Side-chain swaps in a minibinder against ribosomal protein bS6

The target was small ribosomal subunit protein bS6 from an Aerophobetes bacterium.

Target sequence: MDTYEVILAFQPELDEEIRKATLEKLESIISDGKGKIEDLNQLGMRKFAYEVKKAKEGFFVLASFQTEPSQISRIREFLNSDEVIVRAMLTKQRIPAKGEKDGQSEQSAVDRTSHQGT

Starting binder: GGVRIDEAAVARVLARIKRERDPRRKRRLYAEVLRLFGYSAAEIAQYSDREIRALLLLYYGNLKDQPPDPGLRRLLRPFREVMEEIYGSPEIQ

Folding the sequences together gives this model.
Amino acid sequence: MDTYEVILAFQPELDEEIRKATLEKLESIISDGKGKIEDLNQLGMRKFAYEVKKAKEGFFVLASFQTEPSQISRIREFLNSDEVIVRAMLTKQRIPAKGEKDGQSEQSAVDRTSHQGT
Amino acid sequence: GGVRIDEAAVARVLARIKRERDPRRKRRLYAEVLRLFGYSAAEIAQYSDREIRALLLLYYGNLKDQPPDPGLRRLLRPFREVMEEIYGSPEIQ
């Protein structure tokens, strides 16, 4: 059981009911695979830095969930095939320790870059 | 596209991220990448640390799949390295 994070962007003028149904379908797929959504945050309308599938903005949702690695291709397939999702990015994530070093604690300090800058 | 991205500035910030060891300064550098992509300071101020990291992941994926400008391809390696630093696993769709 690993932790994953997904950021979704829905079509900007999508009916809220359809967006909710799509999120429920995602939850159902995860639940069928014995997974669990840990957190889901509807961020709302955000602009893209440049057009994505002809959209200049989207309704963003950020979620984390636990699932077995064997379920990831099924979840990825859903995210890629759903016609109302403009963009999705899925990544595996380790849960950071509560040592207040969120996401940066894995680095080796191998750095000899005292060169001229640009 | 309507947004022009300063590739050299982004590359310098990505390189700074890899050298930075202070988590608070890293977070400011993540936010600087978003600013260089065209987000305003007001927009970024509303984002959580987690949202900023997720937006970076989104733009790494967008850049990998459909770069708006060929010159931006040179950002892919340093950007991927930052994503791997943040997430520890590079399963990016």

Every structure described here, and every gain, loss or tie in binding, was computed rather than measured.

1. With leucine 58 to phenylalanine, the binder was predicted to bind more avidly than the starting design. Leu58, in the binder's fourth helix, had rested against the target's Ile7, Phe48, Phe60, Arg87 and Met89. The ring gave up Met89, kept the others and reached Ala9 and Val52, probably filling this largely hydrophobic patch more completely. The variant became the reference, the best design so far and the basis for further swaps.

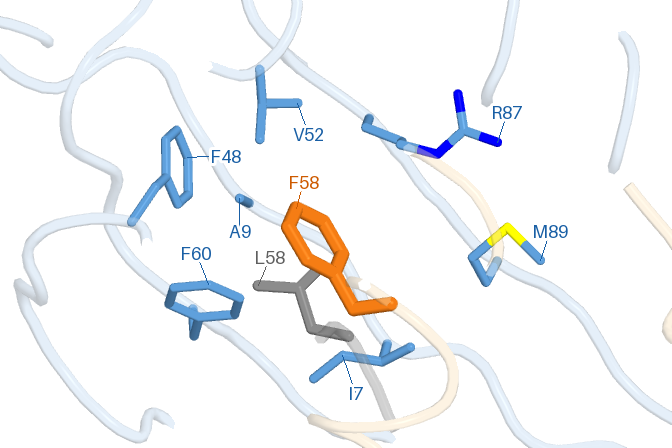
Leucine 58 to phenylalanine, with the old side chain in gray, the new one in orange and target residues, including Ile7, Ala9, Phe48, Val52 and Phe60, in blue. Each close-up shows one of several predicted models, with close polar atoms joined by dashes; the description keeps to bonds found in a majority of the models.

2. According to the prediction, tyrosine 87 to phenylalanine made the binder worse at holding the target. Either ring at this loop position lay against the target's Thr91, so the contacts did not explain the cost of removing the hydroxyl. Tyrosine stayed.

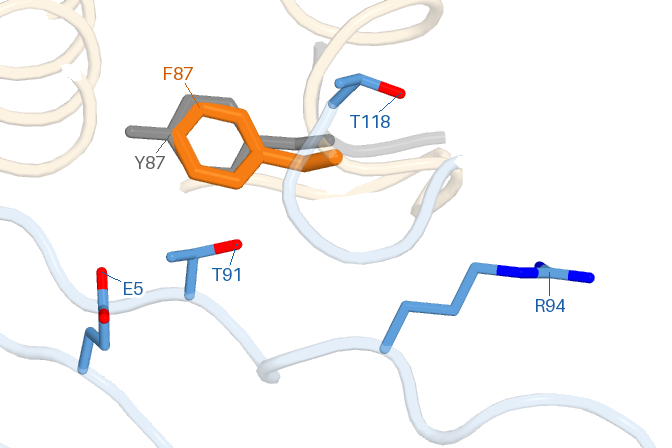
Tyrosine 87 to phenylalanine, with target Glu5, Thr91 and Arg94.

3. With glycine 88 to lysine, the modelled grip on the target loosened. The glycine, in a binder loop, had only grazed the target's Arg94, whereas lysine leaned against it. Bringing positive side chains together, or losing glycine's backbone freedom, may have outweighed the added contact. The swap was dropped.

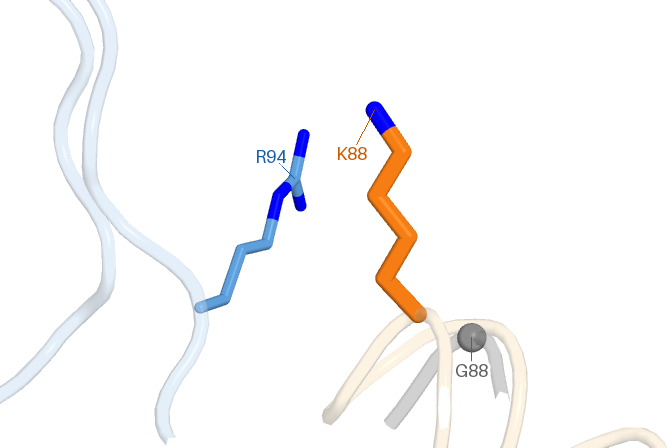
Glycine 88 to lysine, with target Arg94.

4. Per the model, alanine 54 to arginine probably lowered affinity by a large margin. Ala54, in the fourth helix, had sat against Ile7 and Leu62 on the target's sheet. Arginine kept these neighbors and formed a salt bridge to the target's Glu5, but the binder's Arg50 lost touch with Leu62, and its Leu57 with Met89. The long, charged side chain apparently crowded a snug hydrophobic site, and alanine was retained.

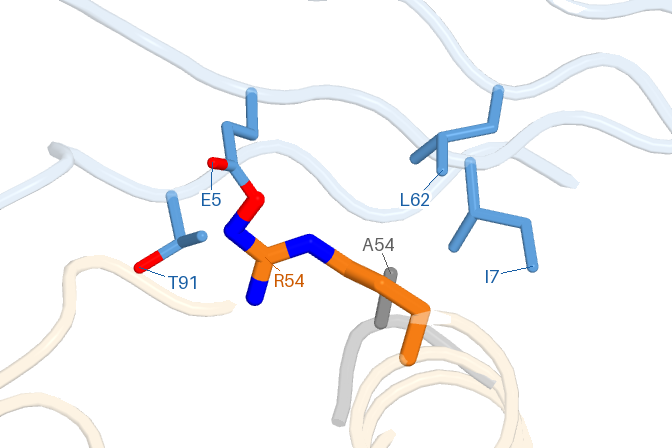
Alanine 54 to arginine, with target Glu5, Ile7 and Leu62.

5. For predicted binding, glycine 1 to lysine was neutral. The binder's first residue had made no lasting contact, and lysine merely brushed the target's Lys56. A hydrogen bond from binder Tyr47 to target Arg46 disappeared without evident cost. The reference was unchanged.

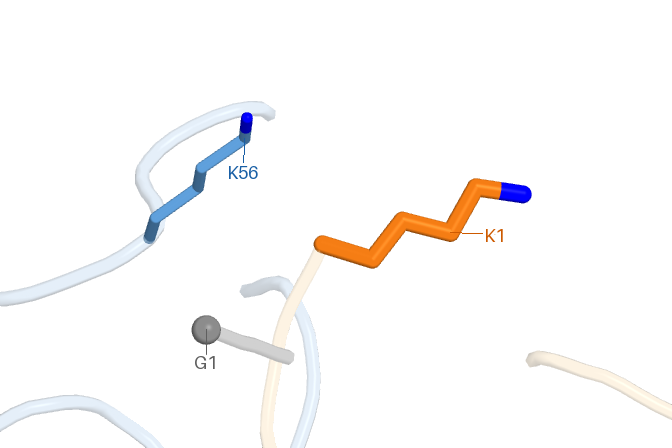
Glycine 1 to lysine, with target Lys56 and the old binder laid onto the new pose.

6. The binder with isoleucine 92 to valine was expected to bind about as avidly as the reference. Ile92, in the binder's tail, had skimmed the target's Met89 and Leu90, and the shorter valine had no steady partner. Such marginal contact seemed to contribute little. The swap was not kept.

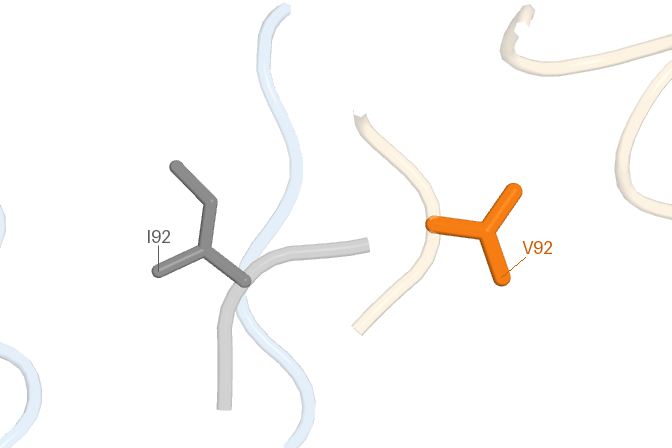
Isoleucine 92 to valine, with the old binder laid onto the new pose and no target residue close enough to draw.

7. In the prediction, leucine 55 to glutamine left the binder no better or worse at holding the target. Like leucine, glutamine at this fourth-helix position touched the target's Phe60, and its amide added a hydrogen bond to Arg46. The new polar contact may have offset the loss of hydrophobic character. Leucine remained.

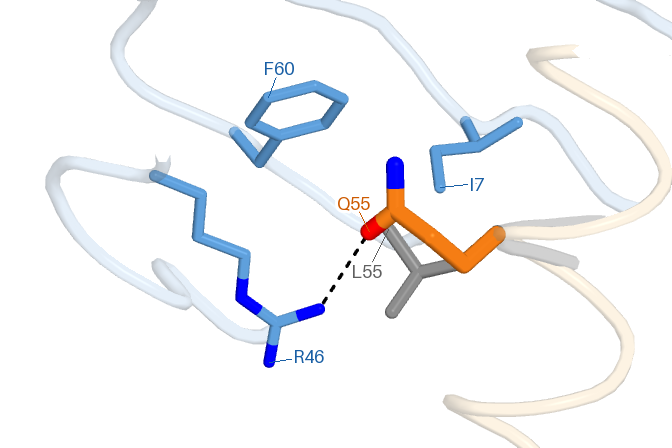
Leucine 55 to glutamine, with target Ile7, Arg46 and Phe60.

8. The computed grip of the arginine 50 to glutamine variant loosened. From the fourth helix, Arg50 had formed salt bridges with the target's Glu5 and Asp39 while lying against Leu62. Glutamine still met Leu62 and hydrogen-bonded to Glu5, but a neutral amide appeared to be a poor substitute for a positive charge beside these acids. Arginine stayed.

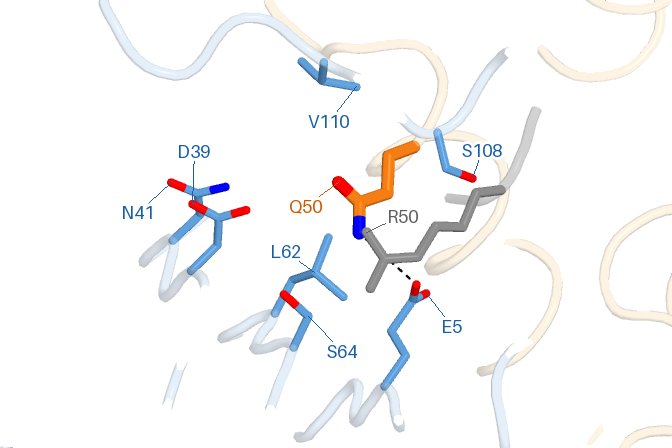
Arginine 50 to glutamine, with target Glu5, Asp39 and Leu62.

9. Per the model, tyrosine 59 to phenylalanine probably did not alter affinity. The ring, also on the fourth helix, stayed against the target's Phe48 and Ala49, but lost its hydrogen bond to the Ala49 backbone and its contacts with Tyr50. The binder's Leu63 came to rest on Tyr50, perhaps compensating. The swap was set aside.

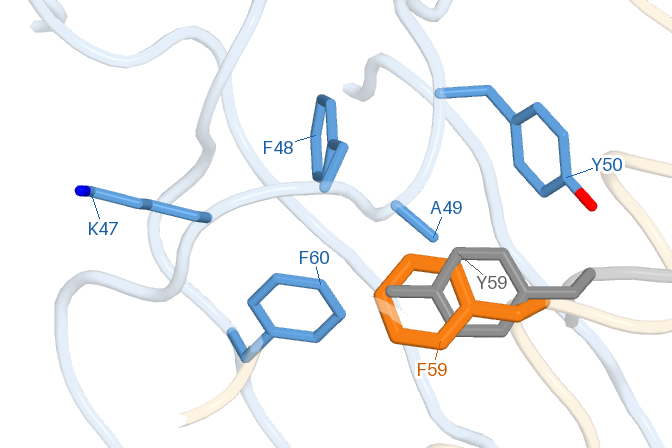
Tyrosine 59 to phenylalanine, with target Phe48, Ala49 and Tyr50.

10. For binding to the target, arginine 50 to methionine was predicted to be detrimental. Methionine preserved the contact with the target's Leu62 but offered nothing to Glu5 or Asp39. Together with the glutamine result, this suggested that the position needed its charge, and that neither polarity nor a long nonpolar chain sufficed. Arg50 was again retained.

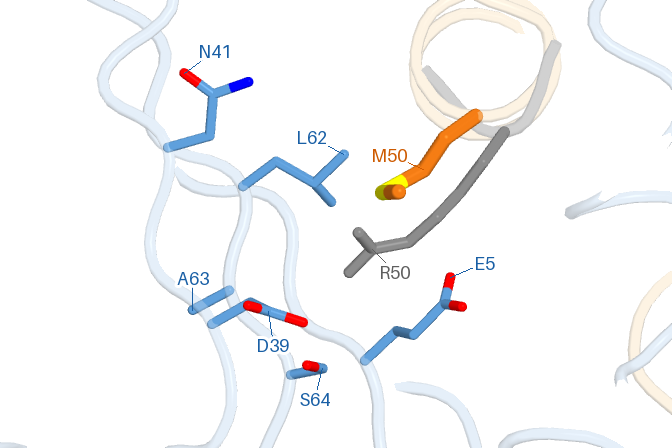
Arginine 50 to methionine, with target Glu5, Asp39 and Leu62.

11. With alanine 54 to aspartate, the binder was expected to bind far less avidly than the reference. Aspartate kept the contact with the target's Leu62, lost Ile7 and put a negative charge close to Glu5. As in step 4, the binder's Arg50 parted from Leu62. Since either charge fared badly, repulsion was unlikely to be the whole explanation, and the site seemed to prefer a small, nonpolar residue. Alanine stayed.

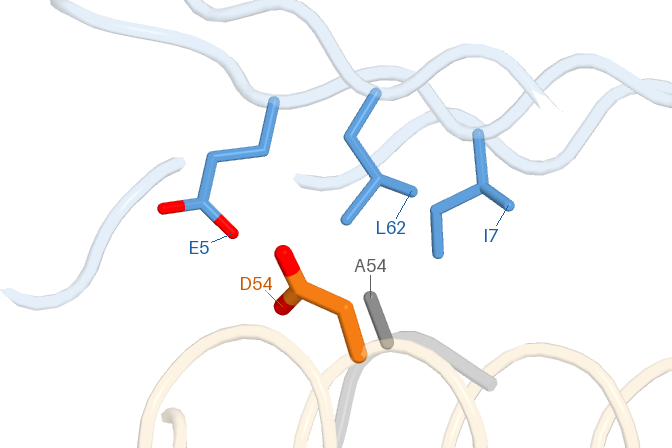
Alanine 54 to aspartate, with target Glu5, Ile7 and Leu62.

12. According to the prediction, isoleucine 86 to valine made the binder neither better nor worse at holding the target. Both side chains, in the fifth helix, only glanced off the target's Arg94, so trimming a carbon changed little at the interface. The reference stood.

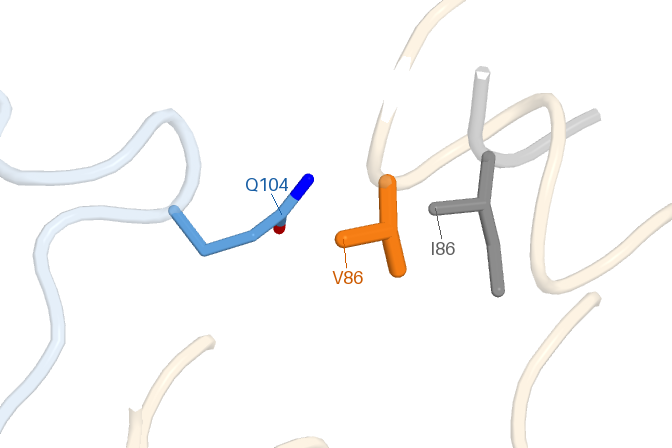
Isoleucine 86 to valine, with target Gln104.

13. With glutamate 43 to tyrosine, the predicted grip slackened. Glu43, in the binder's third helix, had formed a salt bridge with the target's Arg46. Tyrosine lay against the same arginine, and the binder's Tyr39 gained a hydrogen bond to the target's Lys47 backbone, but these evidently did not repay the lost charge pairing. Glutamate was kept.

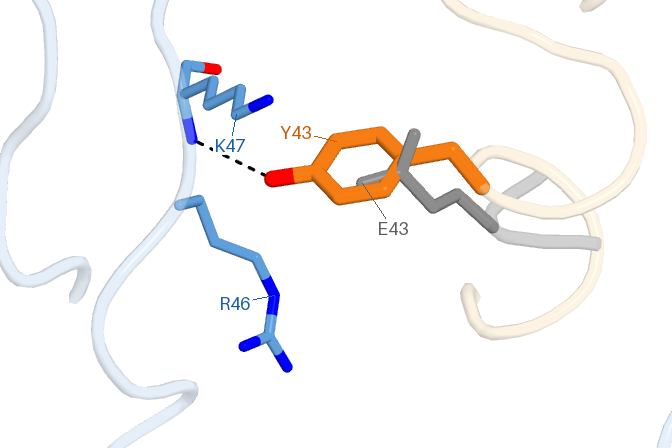
Glutamate 43 to tyrosine, with target Arg46 and Lys47.

14. In the model, proline 68 to tryptophan probably left affinity unchanged. The proline, in the loop after the fourth helix, had touched the target's Tyr50, whereas tryptophan found no stable contact. The proline's contact thus seemed dispensable, and the extra bulk went unused. The swap was not adopted.

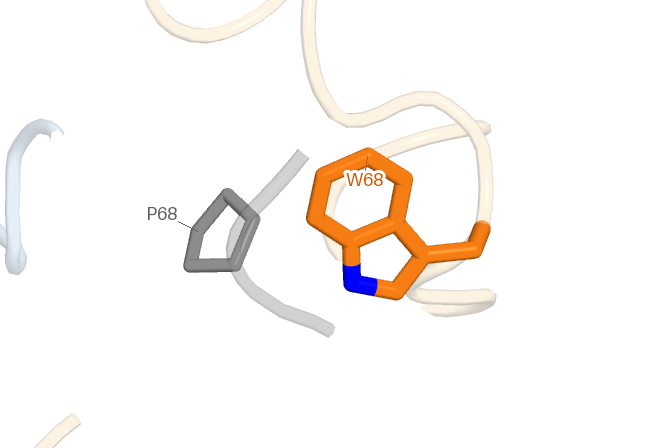
Proline 68 to tryptophan, with the old binder laid onto the new pose and no target residue near enough to show.

15. For predicted binding, tyrosine 39 to phenylalanine was strongly beneficial. In the reference, this loop tyrosine had made only faint contact with the target's Arg46, Lys47 and Phe60. Phenylalanine settled against Arg46, and the pose shifted. The binder's Leu55 gained contact with the target's Ile7 and Leu43, while its Tyr59 left Tyr50 and moved its hydrogen bond from the backbone of Ala49 to that of Lys47. Removing the hydroxyl may have let the binder seat more closely, so the gain could have been spread across the interface. This variant became the reference.

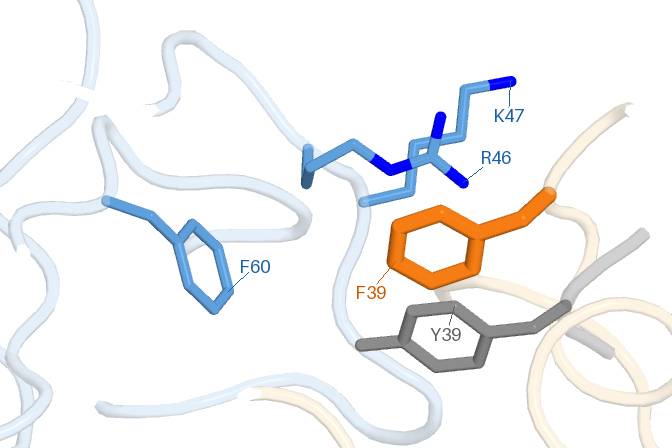
Tyrosine 39 to phenylalanine, with target Arg46, Lys47 and Phe60.

16. The binder with glycine 2 to leucine was predicted to bind more avidly than the reference. Gly2, near the binder's amino terminus, had scarcely reached the target's Glu51. Leucine lay along a target loop, meeting Phe48, Ala49, Tyr50, Glu51 and Lys56, and the pose shifted again. A hydrophobic side chain probably covered surface that glycine could not. The swap was kept.

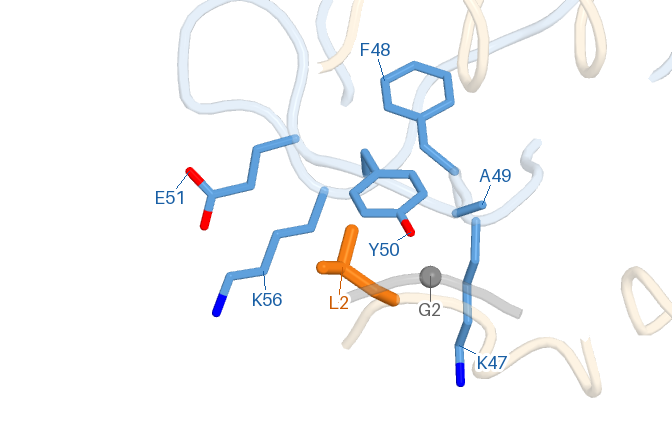
Glycine 2 to leucine, with target Lys47, Phe48, Ala49, Tyr50, Glu51 and Lys56.

The best design overall carried leucine 58 to phenylalanine, tyrosine 39 to phenylalanine and glycine 2 to leucine. It was predicted to bind far better than the starting design, with a confidently modelled interface.

Final binder: GLVRIDEAAVARVLARIKRERDPRRKRRLYAEVLRLFGFSAAEIAQYSDREIRALLLFYYGNLKDQPPDPGLRRLLRPFREVMEEIYGSPEIQ

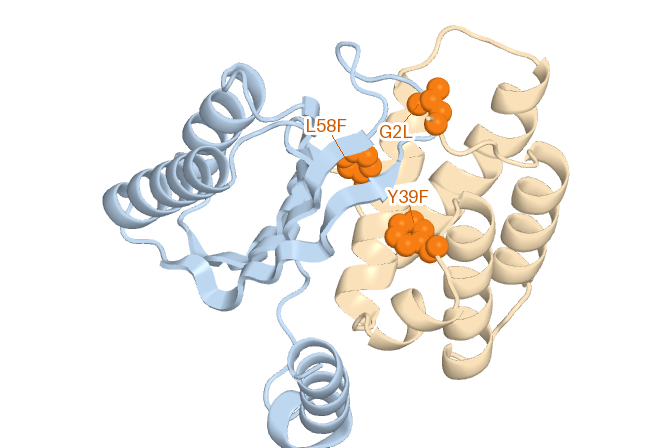
The whole final complex, with the target in pale blue, the binder in pale orange and the side chains that differ from the start as orange spheres.

The predictions favored a binder whose fourth helix matched the target's sheet in shape and charge. That meant an aromatic ring at binder position 58 for the patch around target Ile7, Ala9, Phe48 and Phe60, and a small nonpolar residue at 54 against Ile7 and Leu62. Alongside this core, they favored arginine at binder position 50 for the target's Glu5, and glutamate at 43 for its Arg46. In the binder's loops, they favored phenylalanine at 39 against Arg46, leucine at 2 along the target loop from Phe48 to Lys56, and tyrosine at 87 beside Thr91.

The swaps to avoid, by the same predictions, were above all a larger, charged residue at binder position 54, followed by uncharged replacements at 43 or 50, lysine at 88 near the target's Arg94, and loss of the hydroxyl at 87. Binder positions 1, 55, 59, 68, 86 and 92 tolerated the swaps tried but gained nothing from them.